# An antibody interface with a bacterial copper chaperone

The target was a copper chaperone from Methylophilaceae, possibly a single domain of the full protein. Its binding site spread across a helical face and the neighbouring strands and loops.

Target sequence: MTTYKVEKISCMGCVNAITRVLQQGDATARVDADLTSKLIHVEASLSVEEVQQRLERAGYPAVLQA

The binder was an antibody Fv, made of heavy chain (HC) and light chain (LC) variable domains.

Starting sequences: VH: QVQLVQSGAEVKKPGSSVKVSCKASGGTFSNDEVSWVRQAPGQGLEWMGWIFPSDGITNYAQKFQGRVIITADESSNTAYMELNSLKSEDTAVYYCAKQLLEETPRGRYFLNVALDIWGQGTMVTVSS VL: DIVLTQTPLSLPVSLGDQASISCRSSQSLDSSGVFSFVHWYLQKPGQSPKLLIYKDSIRFSGVPDRFSGSGSGTDFTLKISRVEAEDLGVYFCSQDNHKGEYTFGAGTKLELK

Folding the sequences together gives this model.
Amino acid sequence: MTTYKVEKISCMGCVNAITRVLQQGDATARVDADLTSKLIHVEASLSVEEVQQRLERAGYPAVLQA
Amino acid sequence: QVQLVQSGAEVKKPGSSVKVSCKASGGTFSNDEVSWVRQAPGQGLEWMGWIFPSDGITNYAQKFQGRVIITADESSNTAYMELNSLKSEDTAVYYCAKQLLEETPRGRYFLNVALDIWGQGTMVTVSS
Amino acid sequence: DIVLTQTPLSLPVSLGDQASISCRSSQSLDSSGVFSFVHWYLQKPGQSPKLLIYKDSIRFSGVPDRFSGSGSGTDFTLKISRVEAEDLGVYFCSQDNHKGEYTFGAGTKLELK
Repeated sequence: MTTYKVEKISCMGCVNAITRVLQQGDATARVDADLTSKLIHVEASLSVEEVQQRLERAGYPAVLQA
Repeated sequence: QVQLVQSGAEVKKPGSSVKVSCKASGGTFSNDEVSWVRQAPGQGLEWMGWIFPSDGITNYAQKFQGRVIITADESSNTAYMELNSLKSEDTAVYYCAKQLLEETPRGRYFLNVALDIWGQGTMVTVSS
Repeated sequence: DIVLTQTPLSLPVSLGDQASISCRSSQSLDSSGVFSFVHWYLQKPGQSPKLLIYKDSIRFSGVPDRFSGSGSGTDFTLKISRVEAEDLGVYFCSQDNHKGEYTFGAGTKLELK
């Protein structure tokens, strides 16, 4: 499980779009989001680079967190 | 279990508007994507748009852009679809439907993209 | 926009037959690698559509295991291993993009010979 800061998430529609985008690369991907902290927790077989590339292309630049 | 209950059938004249309601019972819309889908007699299904009732954000199919208005009242668990400038080809059954939700290990929603719960449909007839 | 082409449009069967319904998506999926899952619905006369299969092959809760979905790329198939009377109706495939914009196939009517 990896955590990203995604400043542009503001609603469940954003979380839904992120989930769809990641599931296109890994159908079993799971996304758990906190809209207050703007953190997402991703469980997927995708690399950090692939997660970040997919999210950036969808308009949701993501910064890996510690 | 959540059920979607829609307003009753309507007969409208060309050029008028219709507003169909969709109420959630047995639960709430709080994390749902609610879609509107129509079906003309003897025809297939046509997606019109969706709303997230929690924040009012919408997305409309290009065909209906400018004619459809989708709204929601989160406090009443009710979504609405208004279609204006009605024509005879708008005669159809109008459905609301919600997206499939799955729990995550943290107890939050893992959102899926299929429509698992559908309202009973609302027949709208447009005739002169 | 994605166009979904279902074949056949009408599928006459006897009870107990195997049935197979095809859904082919157009190649309008964009070059960024965005592709969408296929979902399958059954609509019985006078009823709302009911979800059968989502994400290509996952059976929805309560759907009998005689229903199976498969496919990849642009070609997807719904199979019924042994048709029962309760399976008669119109089957729709559907796809969505990352913005949640849905497209439905024209439908396949499963009916008795």

Structures and changes in binding were all predicted by computer, with nothing measured at the bench. Residues are numbered sequentially along each chain, not by an antibody scheme.

At the start, target Arg20 formed salt bridges with HC Glu33 and LC Asp96. HC Phe52 rested against target Met12, Gly13 and Asn16, while LC Phe35 and Phe37 lay near target Gln24 and Gln23. This design was the first running best.

## The edges of the site

In the first trial, the interface after HC R108P/F110Y was predicted to be less stable. HC Arg108 had grazed target Asp32 and Ala33, and HC Phe110 had packed against target Thr19. The variant could not be placed reliably and was dropped. Proline restricts the backbone and may have distorted CDR-H3, but the trial did not separate the two mutations.

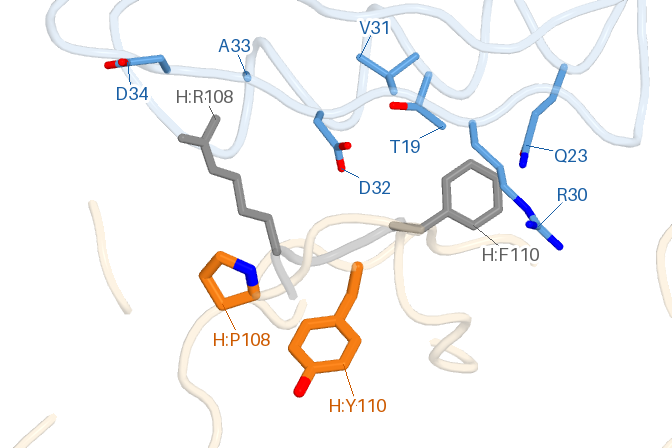
HC R108P/F110Y is shown near target Thr19, Gln23 and Arg30 to Asp34, with old side chains in gray, new ones in orange and target residues in blue. Dashes in these pictures mark polar contacts in a single prediction; the text counts only contacts that most of the models share.

The HC I57M/LC F35H variant was predicted to bind worse. HC Ile57 had packed against target Cys11, and LC Phe35 against target Gln24. Methionine is more flexible than isoleucine, and histidine more polar than phenylalanine, but without a dependable pose neither could be blamed. The starting design stayed.

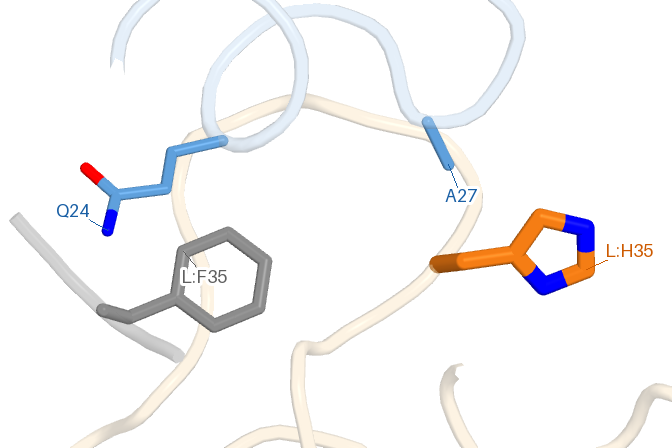
LC F35H is shown with target Gln24 and Ala27, the variant overlaid on the earlier pose.

## CDR-L3 and target Arg20

The next trial took LC G100E, which tended to worsen predicted binding. LC Gly100 had made only glancing contact with target Arg20. A glutamate near an arginine might suggest a salt bridge, but no trustworthy pose emerged. The loop may have needed glycine's backbone freedom, and glycine was retained.

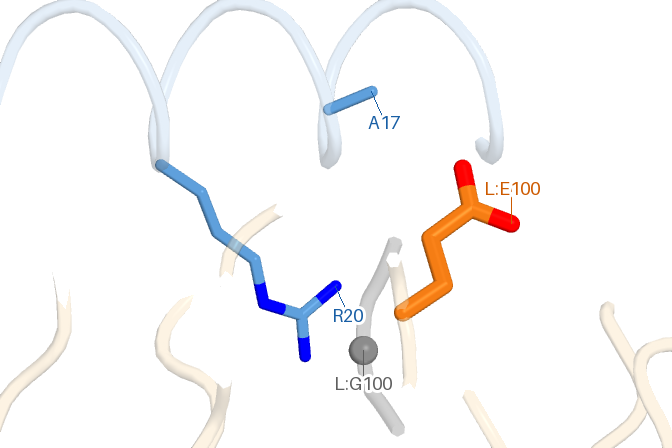
LC G100E is shown with target Ala17 and Arg20, the variant overlaid on the earlier pose.

The prediction for HC N112L/LC H98Y was stronger binding, and the pair entered the running best. LC His98 had packed against target Val21, whereas tyrosine also reached target Ala17 and Ala58. Its larger ring plausibly covered these small nonpolar side chains better. HC Asn112 had brushed target Gln23, and leucine found no steady partner. Elsewhere, HC Gln99 gained a hydrogen bond to target Arg20, HC Glu33 lost one to target Asn16, and HC Arg106 lost its packing on target Asp32 and His41. Tyrosine offered the more visible explanation, although its effect was not isolated.

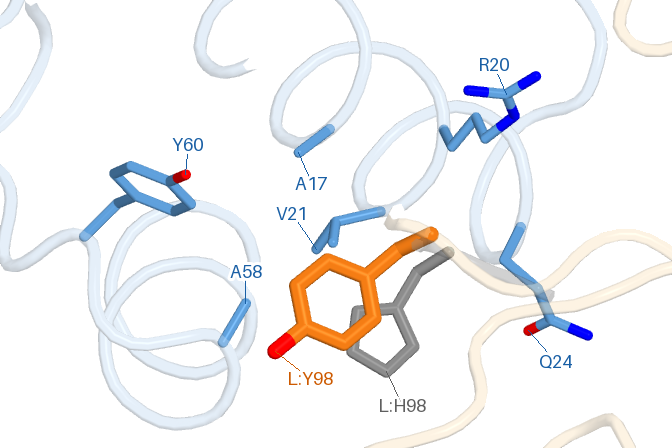
LC H98Y is shown among target Ala17, Arg20, Val21, Gln24, Ala58 and Tyr60.

After LC N97T, the modelled interface was far less stable, and the mutation was discarded. LC Asn97 had scarcely touched target Arg20, and the variant's placement was uncertain, so contacts did not explain the size of the loss. Threonine's branched side chain might have disturbed the loop between LC Asp96 and Tyr98.

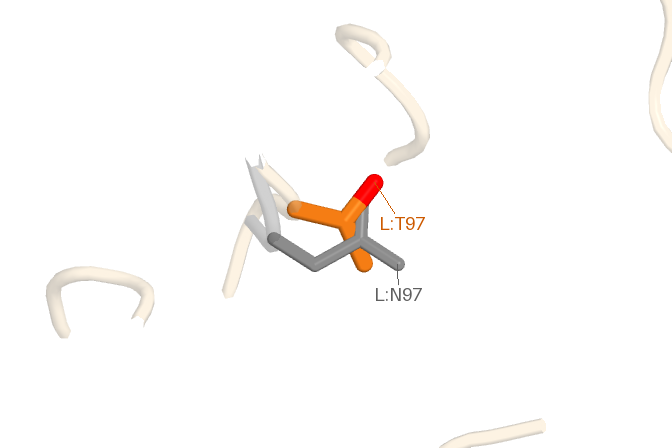
LC N97T is shown with no target residue close enough to draw.

## CDR-L1 and target Gln24

The LC S31D variant was predicted to bind better and became the running best. Neither serine nor aspartate contacted the target steadily, but neighbouring LC Ser32 now packed against target Arg57. The benefit appeared indirect, perhaps a shift in the loop or a longer-range attraction between the new negative charge and that arginine.

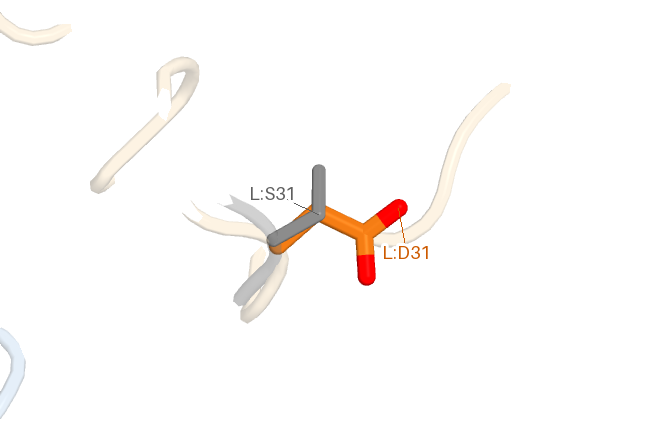
LC S31D is shown with no target residue within drawing distance.

Next came LC F35Q, which greatly worsened predicted binding and was not kept. LC Phe35 by then packed against target Val21 and Gln24. Glutamine touched the same residues, and HC Leu112 gained contact with target Asn16. The list of partners therefore concealed the loss: a flexible polar amide probably covered this surface less well than a broad nonpolar ring.

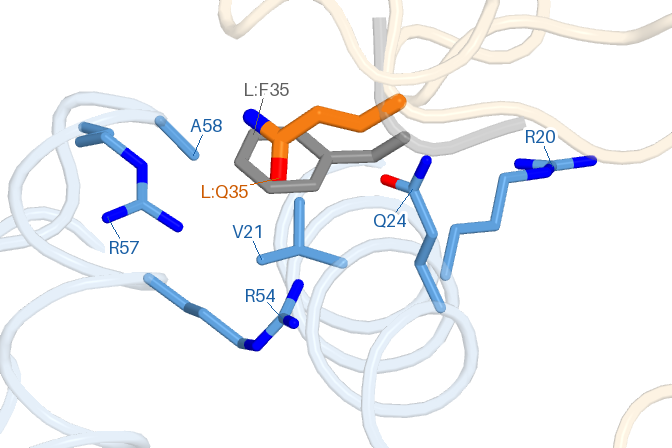
LC F35Q is shown with target Arg20, Val21, Gln24, Arg54, Arg57 and Ala58.

HC T104D/LC L29T was computed to weaken binding greatly, and both mutations were dropped. HC Thr104 had lightly touched target Arg30, while the backbone of LC Leu29 had hydrogen-bonded to target Gln24. No reliable pose showed whether aspartate paired with the arginine. Replacing leucine may have removed support for CDR-L1, but either mutation could have been responsible.

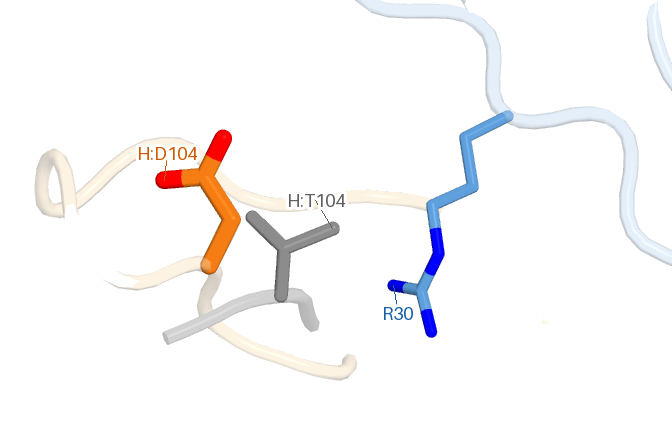
HC T104D is shown beside target Arg30.

The interface after LC S36E was predicted to be far less stable, so serine stayed. The backbone of LC Ser36 had hydrogen-bonded to target Gln24. Glutamate made no lasting contact, and LC Ser32 lost its packing against target Arg57. Together these losses suggested that the new side chain had displaced the loop.

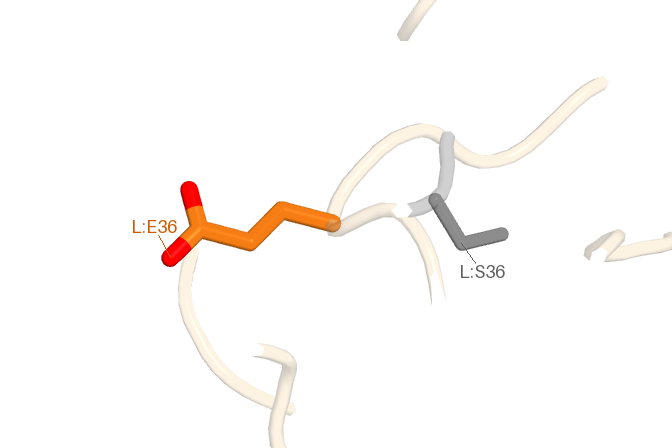
LC S36E is shown with the old binder overlaid on the new pose and no target residue near enough to draw.

## The HC loops and the centre of the site

The HC S54M variant bound worse in the prediction and was set aside. HC Ser54 had only grazed target Met12. Methionine packed against it, and HC Leu112 gained contact with target Asn16. These added contacts did not explain the decline, though confining a long, flexible side chain may have cost more than the packing returned.

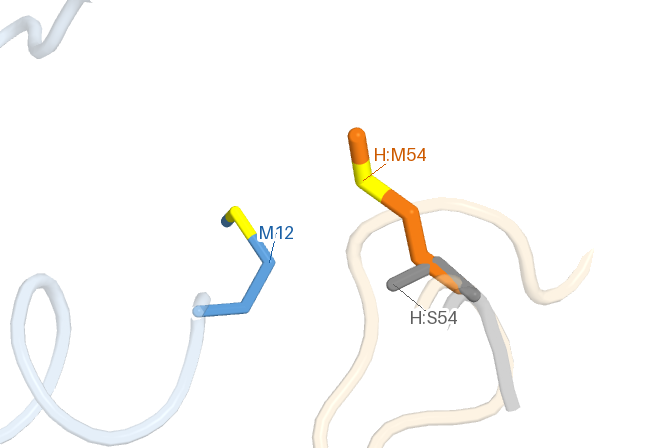
HC S54M is shown beside target Met12.

The following trial took HC F110Y alone, which improved predicted binding and was carried forward. HC Phe110 had been in loose contact with target Thr19, Gln23 and Ala29 to Val31. Tyrosine packed against target Met12 and Val15, while its backbone hydrogen-bonded to target Gln23 and to the backbone of target Val31. Nearby, HC Arg108 exchanged packing for a backbone hydrogen bond to target Asp32, HC Tyr109 packed against that aspartate, and the HC Leu112 backbone bonded to target Gln23.

Tyrosine kept the ring while adding a polar tip, and seemed to reseat CDR-H3 along the target's strand. This cast suspicion on proline in the first trial, although the rest of the binder had also changed since then.

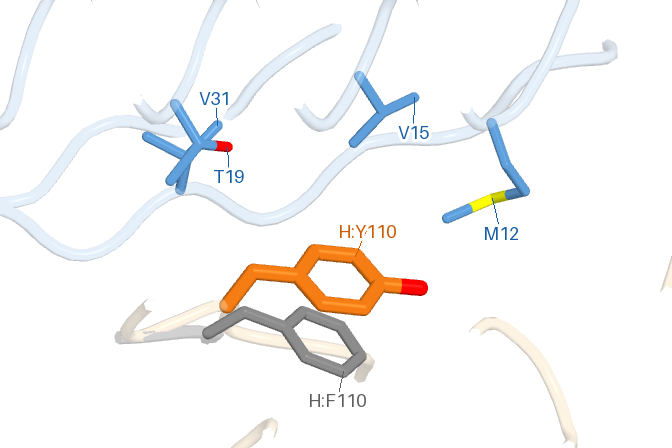
HC F110Y is shown with target Met12, Val15, Thr19 and Val31.

LC D96E was expected to strengthen binding, and it joined the running best. Glutamate preserved aspartate's salt bridge with target Arg20 and also packed against it, so the extra methylene plausibly gave the same charge a better reach. Distant contacts shifted too: HC Arg106, Arg108 and Tyr110 gained packing on target Asp32, Ala33 and Arg30, respectively, while HC Tyr109 left target Arg30. Hydrogen bonds from HC Asp55 to the target Met12 backbone and from the HC Arg108 backbone to target Asp32 disappeared.

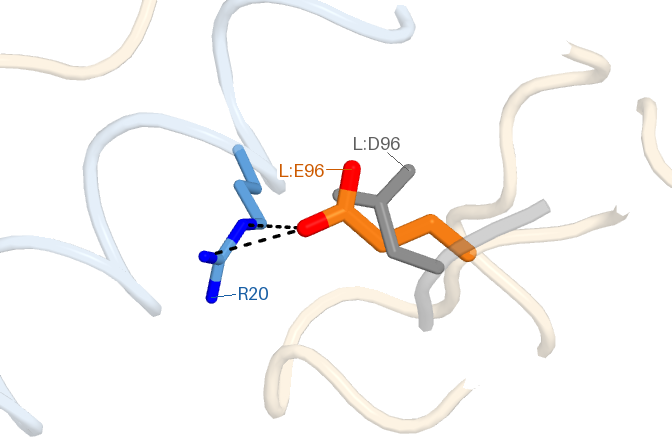
LC D96E is shown beside target Arg20.

With HC D55S, the computed interface was far less stable, and aspartate was retained. HC Asp55 had skimmed target Cys11 and Met12, whereas serine lay marginally against target Tyr60. Packing was also lost between HC Arg108 and target Ala33, and between LC Phe35 and target Ala58. Changes across both chains suggested that the whole binder had shifted.

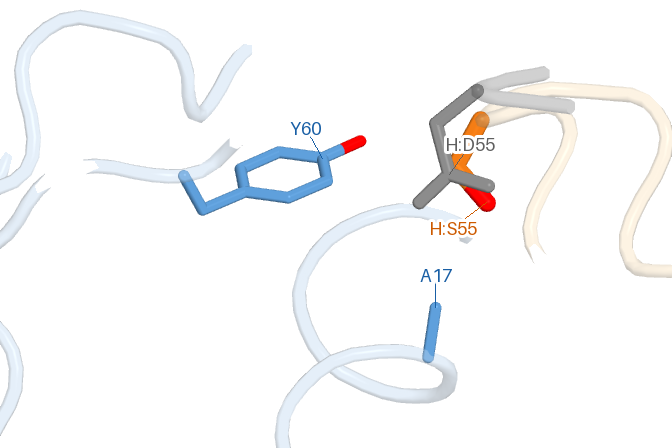
HC D55S is shown with target Ala17 and Tyr60, the old binder overlaid on the new pose.

## CDR-L1 and the two target helices

The LC G33D/V34L variant was predicted to bind better and became the running best. LC Gly33 had hardly reached target Arg57, but aspartate formed a salt bridge with it. The backbones of LC Asp31 and Ser32 also hydrogen-bonded to that arginine, replacing a bond from the serine side chain. Such a cluster of oxygens suits arginine's positive charge and multiple hydrogen-bond donors. Neither valine nor leucine at LC position 34 held a target contact, making aspartate the likelier contributor, though it was not tested alone.

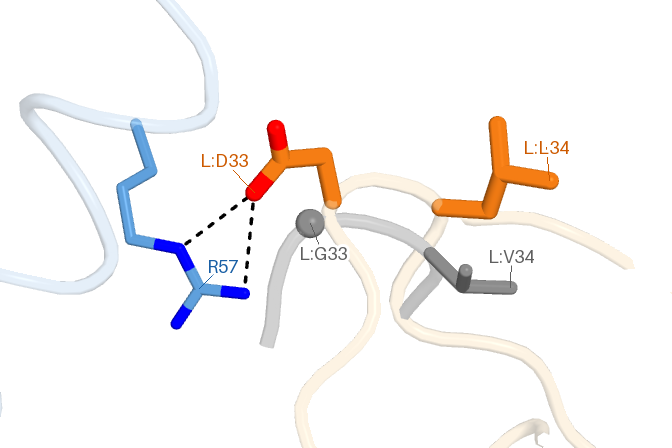
LC G33D/V34L is shown beside target Arg57.

Then came LC S32D/S36L, which tended to worsen modelled binding and was not adopted. LC Ser36 by then only brushed target Gln24, while leucine packed against target Arg20, Val21 and Gln24. However, LC Asp32 lacked serine's backbone hydrogen bond to target Arg57, and LC Asp31 lost its own. LC Phe35 also left target Arg54, and LC Tyr98 lost a hydrogen bond to the target Ala58 backbone. The new packing apparently failed to offset these losses, which could not be assigned to either mutation.

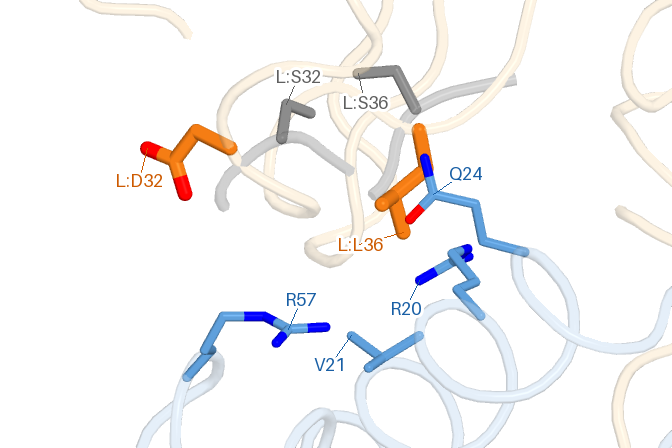
LC S32D/S36L is shown with target Arg20, Val21, Gln24 and Arg57.

The prediction for LC F35T/I58L was much weaker binding, leaving the running best unchanged. LC Phe35 had spanned both helices, touching target Val21, Gln24, Arg54, Arg57 and Ala58. Threonine kept only target Gln24, and the bonds from LC Asp31, Ser32 and Asp33 to target Arg57 vanished. LC position 58 grazed target Ala27 with either side chain, so loss of the ring was the more plausible cause.

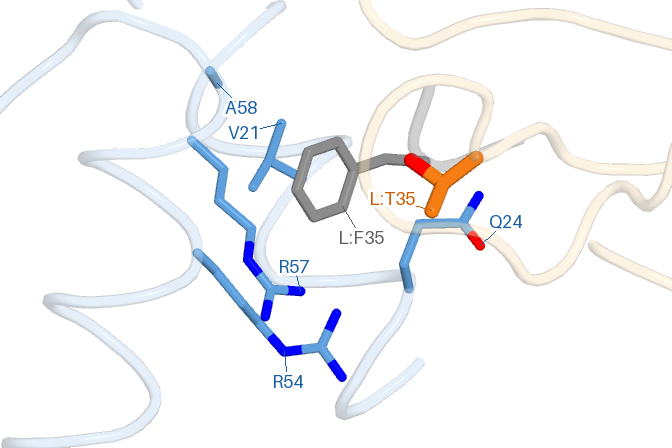
LC F35T is shown with target Val21, Gln24, Arg54, Arg57 and Ala58.

The interface after LC F35L was predicted to be far less stable, and phenylalanine stayed. Leucine packed against target Val21 and made a backbone hydrogen bond to target Gln24, but no longer reached target Arg54, Arg57 or Ala58. The loop's bonds to target Arg57 again disappeared, and gains such as a salt bridge between HC Arg108 and target Asp32 did not compensate. Nonpolar character alone thus seemed insufficient without the ring's size and flat shape.

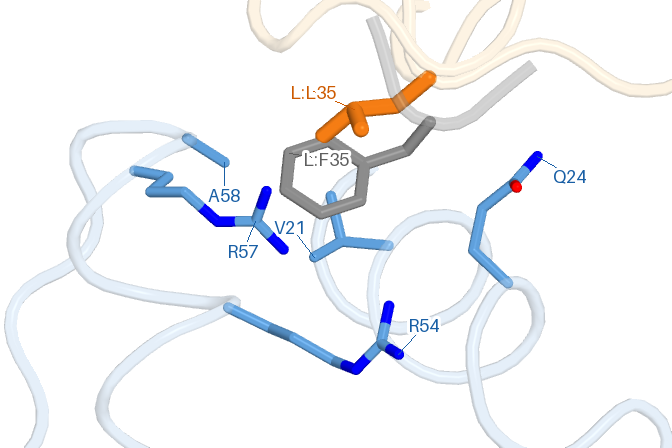
LC F35L is shown with target Val21, Gln24, Arg54, Arg57 and Ala58.

## The interface as a whole

The overall best design carried HC F110Y/N112L and LC S31D/G33D/V34L/D96E/H98Y. It was predicted to bind far better than the starting design, and its interface was modelled with confidence.

Final sequences: VH: QVQLVQSGAEVKKPGSSVKVSCKASGGTFSNDEVSWVRQAPGQGLEWMGWIFPSDGITNYAQKFQGRVIITADESSNTAYMELNSLKSEDTAVYYCAKQLLEETPRGRYYLLVALDIWGQGTMVTVSS VL: DIVLTQTPLSLPVSLGDQASISCRSSQSLDDSDLFSFVHWYLQKPGQSPKLLIYKDSIRFSGVPDRFSGSGSGTDFTLKISRVEAEDLGVYFCSQENYKGEYTFGAGTKLELK

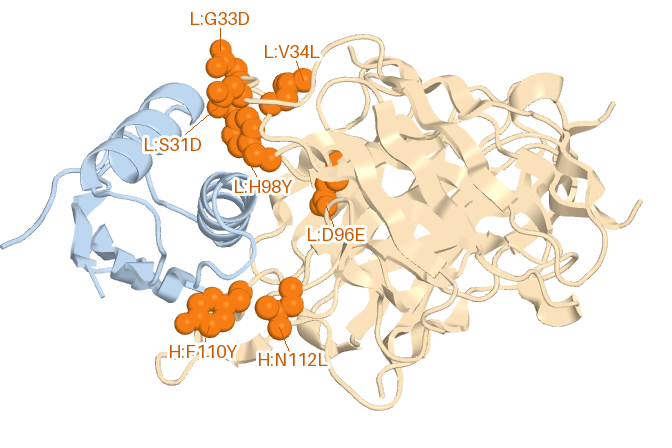
The final complex is shown with the target in pale blue, the binder in pale orange and side chains that differ from the start as orange spheres.

The predictions favored acidic side chains facing the target's helical arginines: HC Glu33 and LC Glu96 at target Arg20, and LC Asp33 at target Arg57, supported by the backbones of LC Asp31 and Ser32. They also favored aromatic rings across the site. LC Phe35 and Tyr98 bridged the two helices, HC Tyr110 finally rested on target Arg30 and Val31, and the unvaried HC Phe52 covered the region around target Met12. On the acidic strand, HC Arg106 and Arg108 formed salt bridges with target Asp32 and Asp34, respectively.

The predictions disfavored every variant that replaced LC Phe35, as well as the substitutions tried at HC Asp55, LC Asn97 and LC Gly100, despite the faint contacts of those three. They also argued against glutamate at LC position 36, methionine at HC position 54, and extra packing gained at the expense of the bonds around target Arg57.